# Antibody swaps against Bathycoccaceae profilin

The target is profilin from Bathycoccaceae: MSGWDAMIESLSVIAVPDGDAAALSACCIADHAGNVWGQSAQFPGFNADEARALMALFADPIERASEGITIGGSRYVFLNGGDDYGVVRGKRGAQHGVVIKKTKTAFVIGIHGDNLETRQVSAHVEQFGDYLASQGM

The starting antibody Fv, numbered sequentially along each chain: VH: QVQLVQSGAEVKKPGSSVKVSCEASGVTSKKRYYSWVRQAPGQGLEWMGGIDPESGTANYAQKFQGRVTITADGLTSTVYMELSRLRSEDTAVYFCARSLANGPRFAFIFAIWGQGTMVTVSA VL: DIQMTQSPSSLSASVGDRVTITCRASQSVFMFLNWYQQKPGKAPSLLIFSGFNRRSGVPSRFSGSGSGTDFTLTISSLQPEDFATYYCQQNEDYEGTFGQGTKVEIK

Computed backbone of the complex, before any changes:
Amino acid sequence: MSGWDAMIESLSVIAVPDGDAAALSACCIADHAGNVWGQSAQFPGFNADEARALMALFADPIERASEGITIGGSRYVFLNGGDDYGVVRGKRGAQHGVVIKKTKTAFVIGIHGDNLETRQVSAHVEQFGDYLASQGM
Amino acid sequence: QVQLVQSGAEVKKPGSSVKVSCEASGVTSKKRYYSWVRQAPGQGLEWMGGIDPESGTANYAQKFQGRVTITADGLTSTVYMELSRLRSEDTAVYFCARSLANGPRFAFIFAIWGQGTMVTVSA
Amino acid sequence: DIQMTQSPSSLSASVGDRVTITCRASQSVFMFLNWYQQKPGKAPSLLIFSGFNRRSGVPSRFSGSGSGTDFTLTISSLQPEDFATYYCQQNEDYEGTFGQGTKVEIK
Repeated sequence: MSGWDAMIESLSVIAVPDGDAAALSACCIADHAGNVWGQSAQFPGFNADEARALMALFADPIERASEGITIGGSRYVFLNGGDDYGVVRGKRGAQHGVVIKKTKTAFVIGIHGDNLETRQVSAHVEQFGDYLASQGM
Repeated sequence: QVQLVQSGAEVKKPGSSVKVSCEASGVTSKKRYYSWVRQAPGQGLEWMGGIDPESGTANYAQKFQGRVTITADGLTSTVYMELSRLRSEDTAVYFCARSLANGPRFAFIFAIWGQGTMVTVSA
Repeated sequence: DIQMTQSPSSLSASVGDRVTITCRASQSVFMFLNWYQQKPGKAPSLLIFSGFNRRSGVPSRFSGSGSGTDFTLTISSLQPEDFATYYCQQNEDYEGTFGQGTKVEIK
């Protein structure tokens, strides 16, 4: 087991109130060029074109919001975010969402279904990003 | 809100057995792993074993292999731990605990604990 | 078998102090390290799981850091309710081994 595999295992599960837990549908940690460092088994993929589009969205969300967020070929409607807090959030229909935290070197990507609210996923994904930042990433 | 309620304190003679129960209430539909952890007076925490109640599969710490049996009753949402051939060194508080999540490693993150059951072994 | 060694075994501190407790594993446990708080006569309570994840409802003054073999629990400003014994516990190898505990006492 690699250290990234252990990180992905930990990222995939969110503690929710009353000692319960819920799972992300998929998750990934990658660099800003689209090279995947680790991913869950169900993660749909991430590539250089998607990474470039995502970097552009972080830099200018007002200009780019109408393009949405594309991860693994799936498109999400942009909700909010940008470089100010280093996070972007998107939705795909009523039941699916995505949260991406950008650190100095990485994207931390969490995809969820109707078992989680985007704000719960955001808190979790951002905490992982903050941890990576504390390690110089 | 899930709660774990354990059976009452026990006083036992050496060589006998004890069976402690742990009843889960407020349980969601999600399946979880249940563990038994003991603590001798003034000492630290020691994992004894656990069970997946859905499959009935139990695992035991090597130290307790052959003396401990962990079982589950899905109808009553109760997990049991039986420790045999008791010695004075087995005097401890016995806790049951419910895992945070399903999964090989998450089964060993102990999110919810019972109140503990004191077992005293004396001649 | 993976052994977990905590230090110090006990410490005395005042309300408002920054407290640091360390935990060392005999071999890498990656991120699979958890922290529990136990008050006298009570069951343990999960504070932090998988190295740094605070359980819902745990105050932000508690933080965890580290990976591999060396882990730290920090209490940034000790409160009266934080005087307790703290245990680290690894969950890498399906046995859930605990450290010996660190007692935090009032000075």

All structures here are modelled, so every effect on binding is a prediction, not a measurement.

## Serine in place of light-chain Phe52

Is complex formation favoured or disfavoured by this swap?

Prediction: Strongly disfavoured, so the starting design remains the incumbent. In CDR-L2, Phe52 packs against the target's helical Gln127, Phe128 and Tyr131, and its backbone hydrogen-bonds to Gln127. With serine, no reliable pose emerges, probably because so small a side chain cannot cover this aromatic patch.

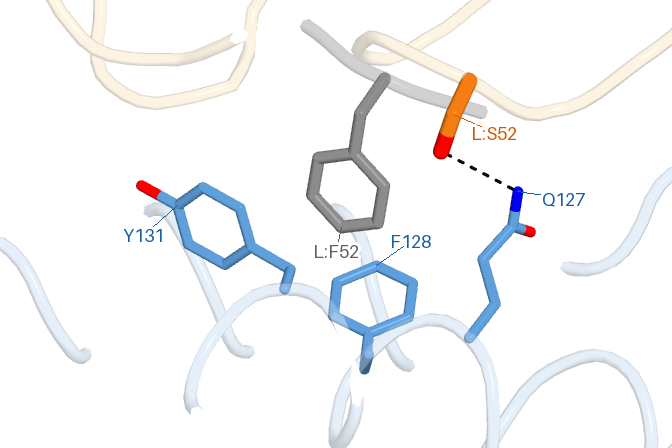
Serine (orange) in place of light-chain Phe52 (gray), beside target Gln127, Phe128 and Tyr131 (blue). Here and below, any dashes link polar atoms that lie close in one sampled model; a bond that most other predictions lack is treated as absent in the text.

## Leucine in place of heavy-chain Phe106, valine in place of light-chain Ser50

Is this pair an upgrade?

Prediction: No, a downgrade. Phe106 in CDR-H3 rests on target Glu9 and Val13, while Ser50 in CDR-L2 hydrogen-bonds to target Ser10. The candidate's placement is uncertain, and losing either the ring or the hydroxyl could be responsible.

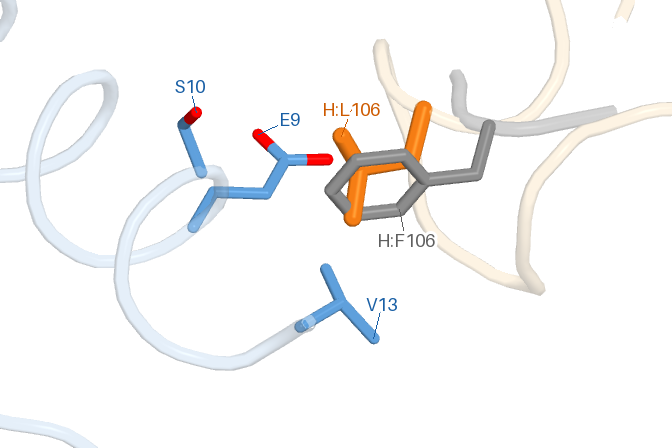
Leucine in place of heavy-chain Phe106, with target Glu9, Ser10 and Val13.

## Asparagine in place of light-chain Phe49

Good idea or bad idea for binding?

Prediction: Neither, really; binding holds steady and the incumbent stays. This framework phenylalanine touches target Ala15, whereas asparagine makes no lasting contact. Heavy-chain Thr28 gains a hydrogen bond to target Asp20, which may offset the loss.

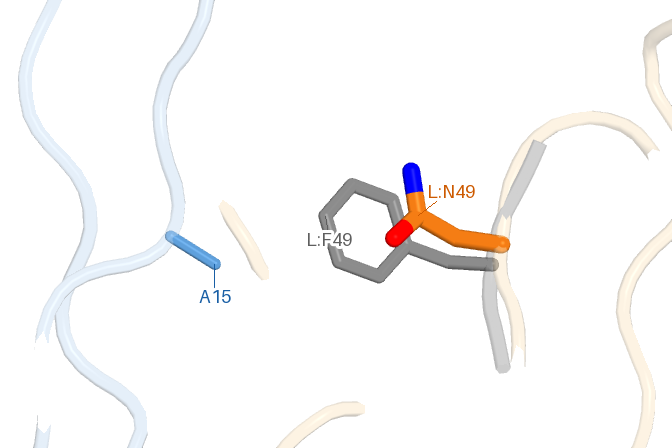
Asparagine in place of light-chain Phe49, with target Ala15.

## Tyrosine in place of light-chain Phe30

Does this swap leave binding unchanged?

Prediction: Yes, essentially, and it is not kept. Tyrosine preserves this CDR-L1 ring's packing on target Met1 and Ala6 and adds a hydrogen bond to the Met1 backbone. Light-chain Asn53 gains a bond to target Gln127, but light-chain Met31 leaves target Tyr131, so the changes may cancel.

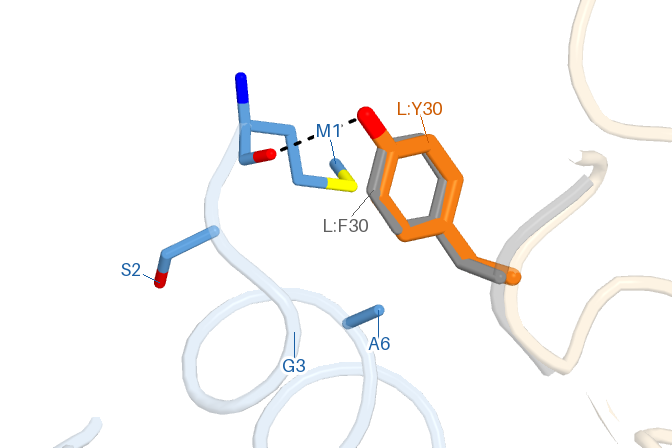
Tyrosine in place of light-chain Phe30, with target Met1 and Ala6.

## Tyrosine in place of heavy-chain Arg32, leucine in place of heavy-chain Phe106

Say we engineer both into the binder. Gain, loss or no real change?

Prediction: Loss. Arg32 in CDR-H1 forms a salt bridge with target Asp20 and a hydrogen bond to the target's Ala21 backbone. Tyrosine lacks the charge, and leucine again removes the ring from target Glu9 and Val13. No convincing pose results, and either swap may be to blame.

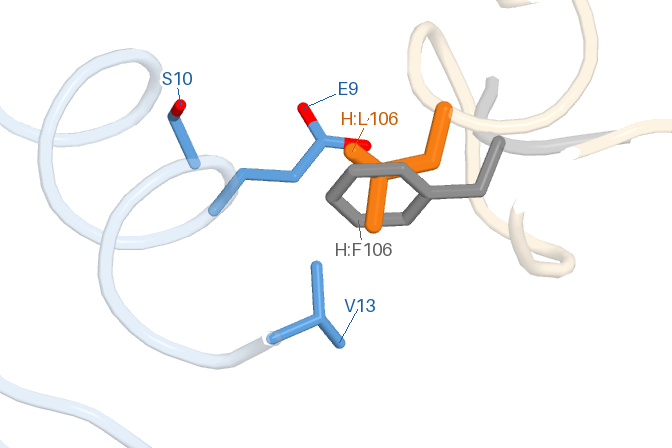
Leucine in place of heavy-chain Phe106, with target Glu9, Ser10 and Val13.

## Valine in place of light-chain Phe32, isoleucine in place of light-chain Arg55

Do these swaps favour or disfavour the complex?

Prediction: Neither, so the incumbent stands. Valine gives up the CDR-L1 ring's contacts with target Met1, Ala6 and Glu9. In CDR-L2, Arg55 only grazes target Gly19, as isoleucine does Ala15. New packing by heavy-chain Leu100, Arg105 and Ala111 may compensate.

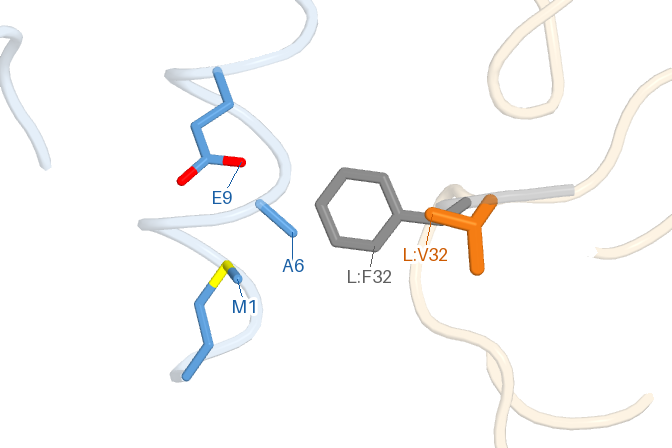
Valine in place of light-chain Phe32, with target Met1, Ala6 and Glu9.

## Valine in place of heavy-chain Phe106

Is this candidate an upgrade?

Prediction: No, a downgrade. This swap alone leaves the pose unresolved. Valine is hydrophobic but probably too short to span target Glu9 and Val13, and a need for the broad ring would also fit both leucine candidates.

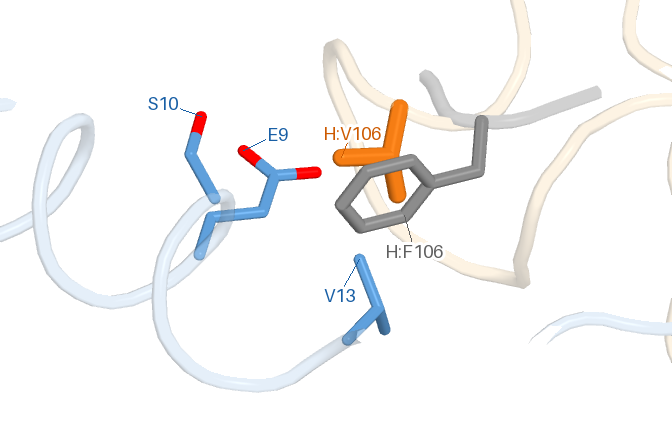
Valine in place of heavy-chain Phe106, with target Glu9, Ser10 and Val13.

## Phenylalanine in place of heavy-chain Arg32, glycine in place of light-chain Ser56

Are these a good idea or a bad one?

Prediction: A bad idea; binding drops, and the model finds no dependable fit. Ser56 in CDR-L2 merely brushes target Pro17. Losing Arg32's polar bonds to target Asp20 and Ala21 seems the likelier cause, though the swaps are not separated.

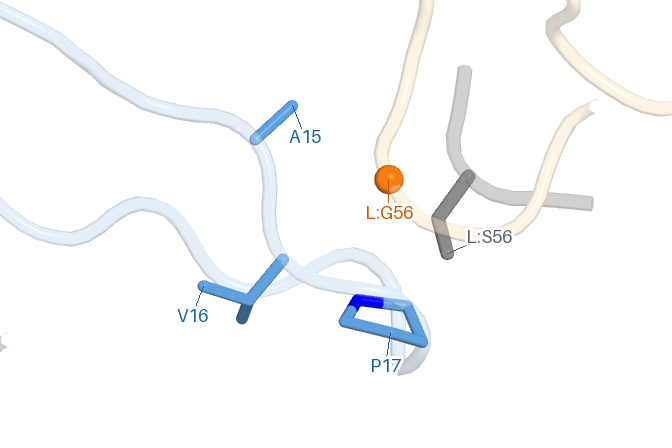
Glycine in place of light-chain Ser56, with target Ala15, Val16 and Pro17.

## Leucine in place of heavy-chain Arg105, valine in place of heavy-chain Ile112

Is binding unchanged by this pair?

Prediction: No, it goes down. In CDR-H3, Arg105 packs on target Met1 and forms a salt bridge with Glu9, while Ile112 touches target Gly19. The swaps remove a charge and shorten a side chain, and either could explain the unsettled pose.

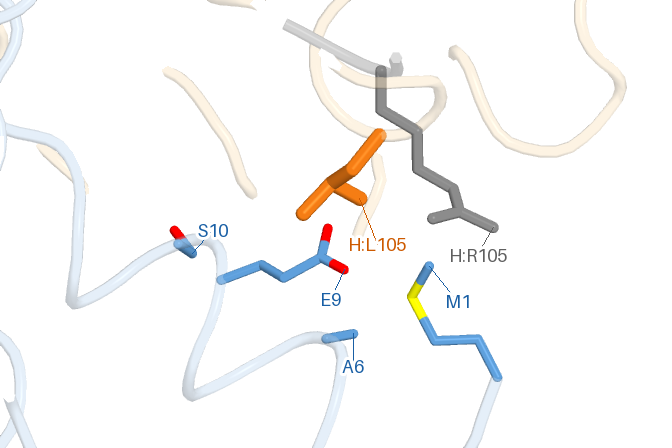
Leucine in place of heavy-chain Arg105, with target Met1, Ala6, Glu9 and Ser10.

## Leucine in place of heavy-chain Arg105, isoleucine in place of heavy-chain Ala111

Suppose we build in both. Gain, loss or no real change?

Prediction: Loss, again without a trustworthy pose. Ala111 in CDR-H3 scarcely reaches target Gly19, and isoleucine might crowd that spot. Both leucine-105 candidates forfeit the charge that pairs with target Glu9, which suggests, without proving, that it matters.

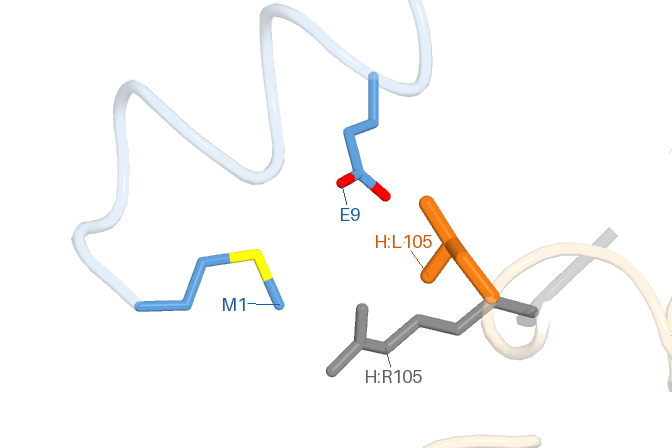
Leucine in place of heavy-chain Arg105, with target Met1 and Glu9.

## Methionine in place of light-chain Asn53

Is complex formation favoured or disfavoured here?

Prediction: Favoured, and this candidate becomes the incumbent. Asn53 in CDR-L2 touches only target Phe128, whereas methionine also reaches His124 and Gln127, so the extra length probably helps. The neighbouring light-chain Arg54 gains a backbone hydrogen bond to Gln127, and heavy-chain Leu100 moves from target Ala21 to Ala15.

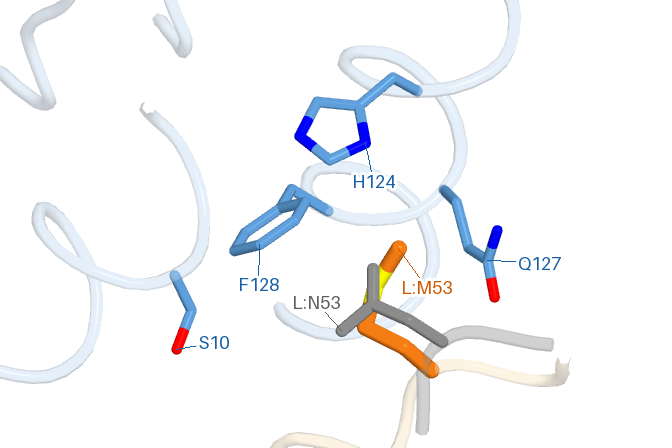
Methionine in place of light-chain Asn53, with target His124, Gln127 and Phe128.

## Glycine in place of heavy-chain Ala111, tryptophan in place of light-chain Phe32

Do these amount to an upgrade?

Prediction: Yes, an upgrade, and both carry forward. Neither residue at 111 holds a steady contact, and tryptophan keeps only Ala6 of phenylalanine's target partners Met1, Ala6 and Glu9. Heavy-chain Val2 and Thr28 gain backbone hydrogen bonds to target Asp18 and Asp20 respectively, but heavy-chain Arg32 loses its salt bridge. These contacts do not clearly explain the gain or assign it to either swap.

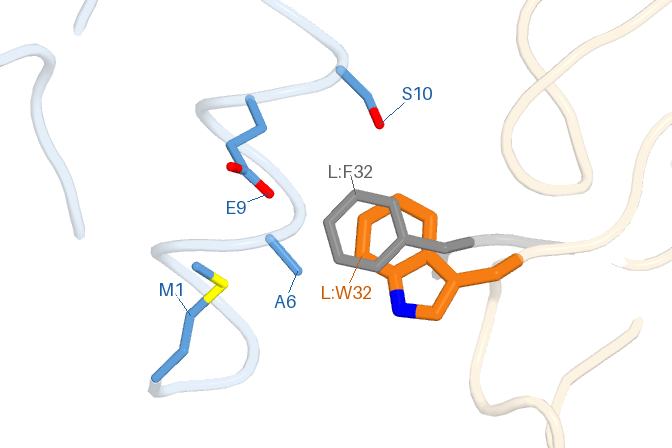
Tryptophan in place of light-chain Phe32, with target Met1, Ala6, Glu9 and Ser10.

## Arginine in place of heavy-chain Gly103, glutamine in place of light-chain Met53

Good idea or bad idea for affinity?

Prediction: Good idea; affinity rises, giving a new incumbent. Gly103 in CDR-H3 has no stable contact, while arginine packs on target Val13 and Ala21. Glutamine gives up target His124, keeps Gln127 and Phe128, and hydrogen-bonds to Ser10, linking two helices. The pose shifts, with light-chain Trp32 reaching target Glu9 and heavy-chain Arg32 bonding to the target's Gly19 backbone. Either swap, or both, may drive the gain.

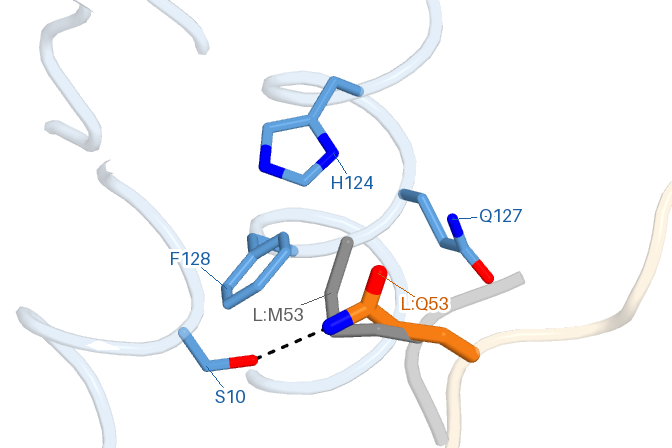
Glutamine in place of light-chain Met53, with target Ser10, His124, Gln127 and Phe128.

## Serine in place of heavy-chain Arg32, phenylalanine in place of light-chain Trp32

Does binding stay the same with these two?

Prediction: No, it falls, and the incumbent holds. Serine loses arginine's bond to target Gly19. Phenylalanine, like tryptophan, covers target Ala6 and Glu9, but trades Ser10 for Met1. The binder shifts, and light-chain Gln53 loses its hold on target Ser10 and Gln127. Neither swap can be singled out.

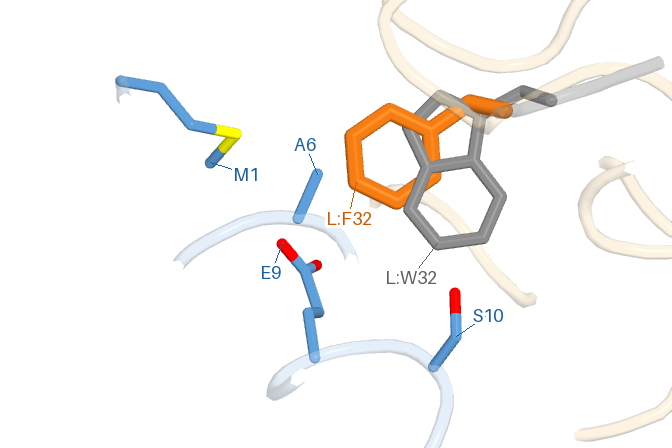
Phenylalanine in place of light-chain Trp32, with target Met1, Ala6, Glu9 and Ser10.

## The resulting design

The best design overall: VH: QVQLVQSGAEVKKPGSSVKVSCEASGVTSKKRYYSWVRQAPGQGLEWMGGIDPESGTANYAQKFQGRVTITADGLTSTVYMELSRLRSEDTAVYFCARSLANRPRFAFIFGIWGQGTMVTVSA VL: DIQMTQSPSSLSASVGDRVTITCRASQSVFMWLNWYQQKPGKAPSLLIFSGFQRRSGVPSRFSGSGSGTDFTLTISSLQPEDFATYYCQQNEDYEGTFGQGTKVEIK

It differs from the start by heavy-chain Arg103 and Gly111 and light-chain Trp32 and Gln53. Its predicted binding is far better, and its interface is modelled with confidence.

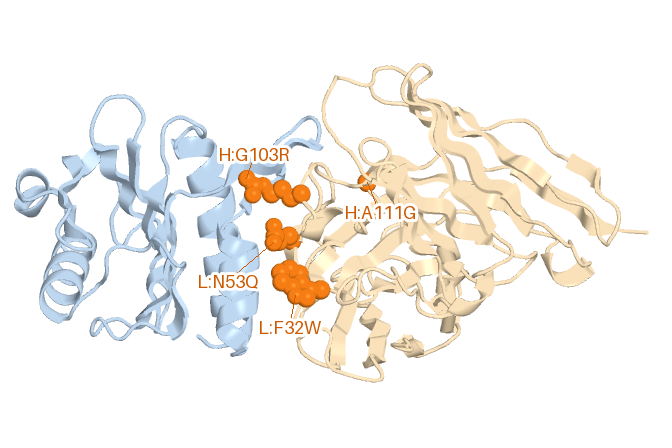
The final complex, with the target pale blue, the binder pale orange and side chains that differ from the start as orange spheres.

## What does this profilin want from a binder?

The predictions most clearly favour aromatic rings at light-chain 52, against target Gln127, Phe128 and Tyr131, and at heavy-chain 106, against target Val13. They also favour a side chain longer than asparagine at light-chain 53, either methionine or glutamine, reaching target Gln127 and Phe128.

Paired swaps give more tentative support to heavy-chain arginines at 105 for target Glu9, at 32 for the strand around Gly19, and at 103 for Val13 and Ala21. The same caution applies to light-chain Trp32 over target Ala6, Glu9 and Ser10, and to a small residue at heavy-chain 111.

Light-chain 30 and 49 appear tolerant of the swaps tried. The predictions argue against shrinking light-chain Phe52 or heavy-chain Phe106 and, less firmly, against replacing heavy-chain Arg32 or Arg105.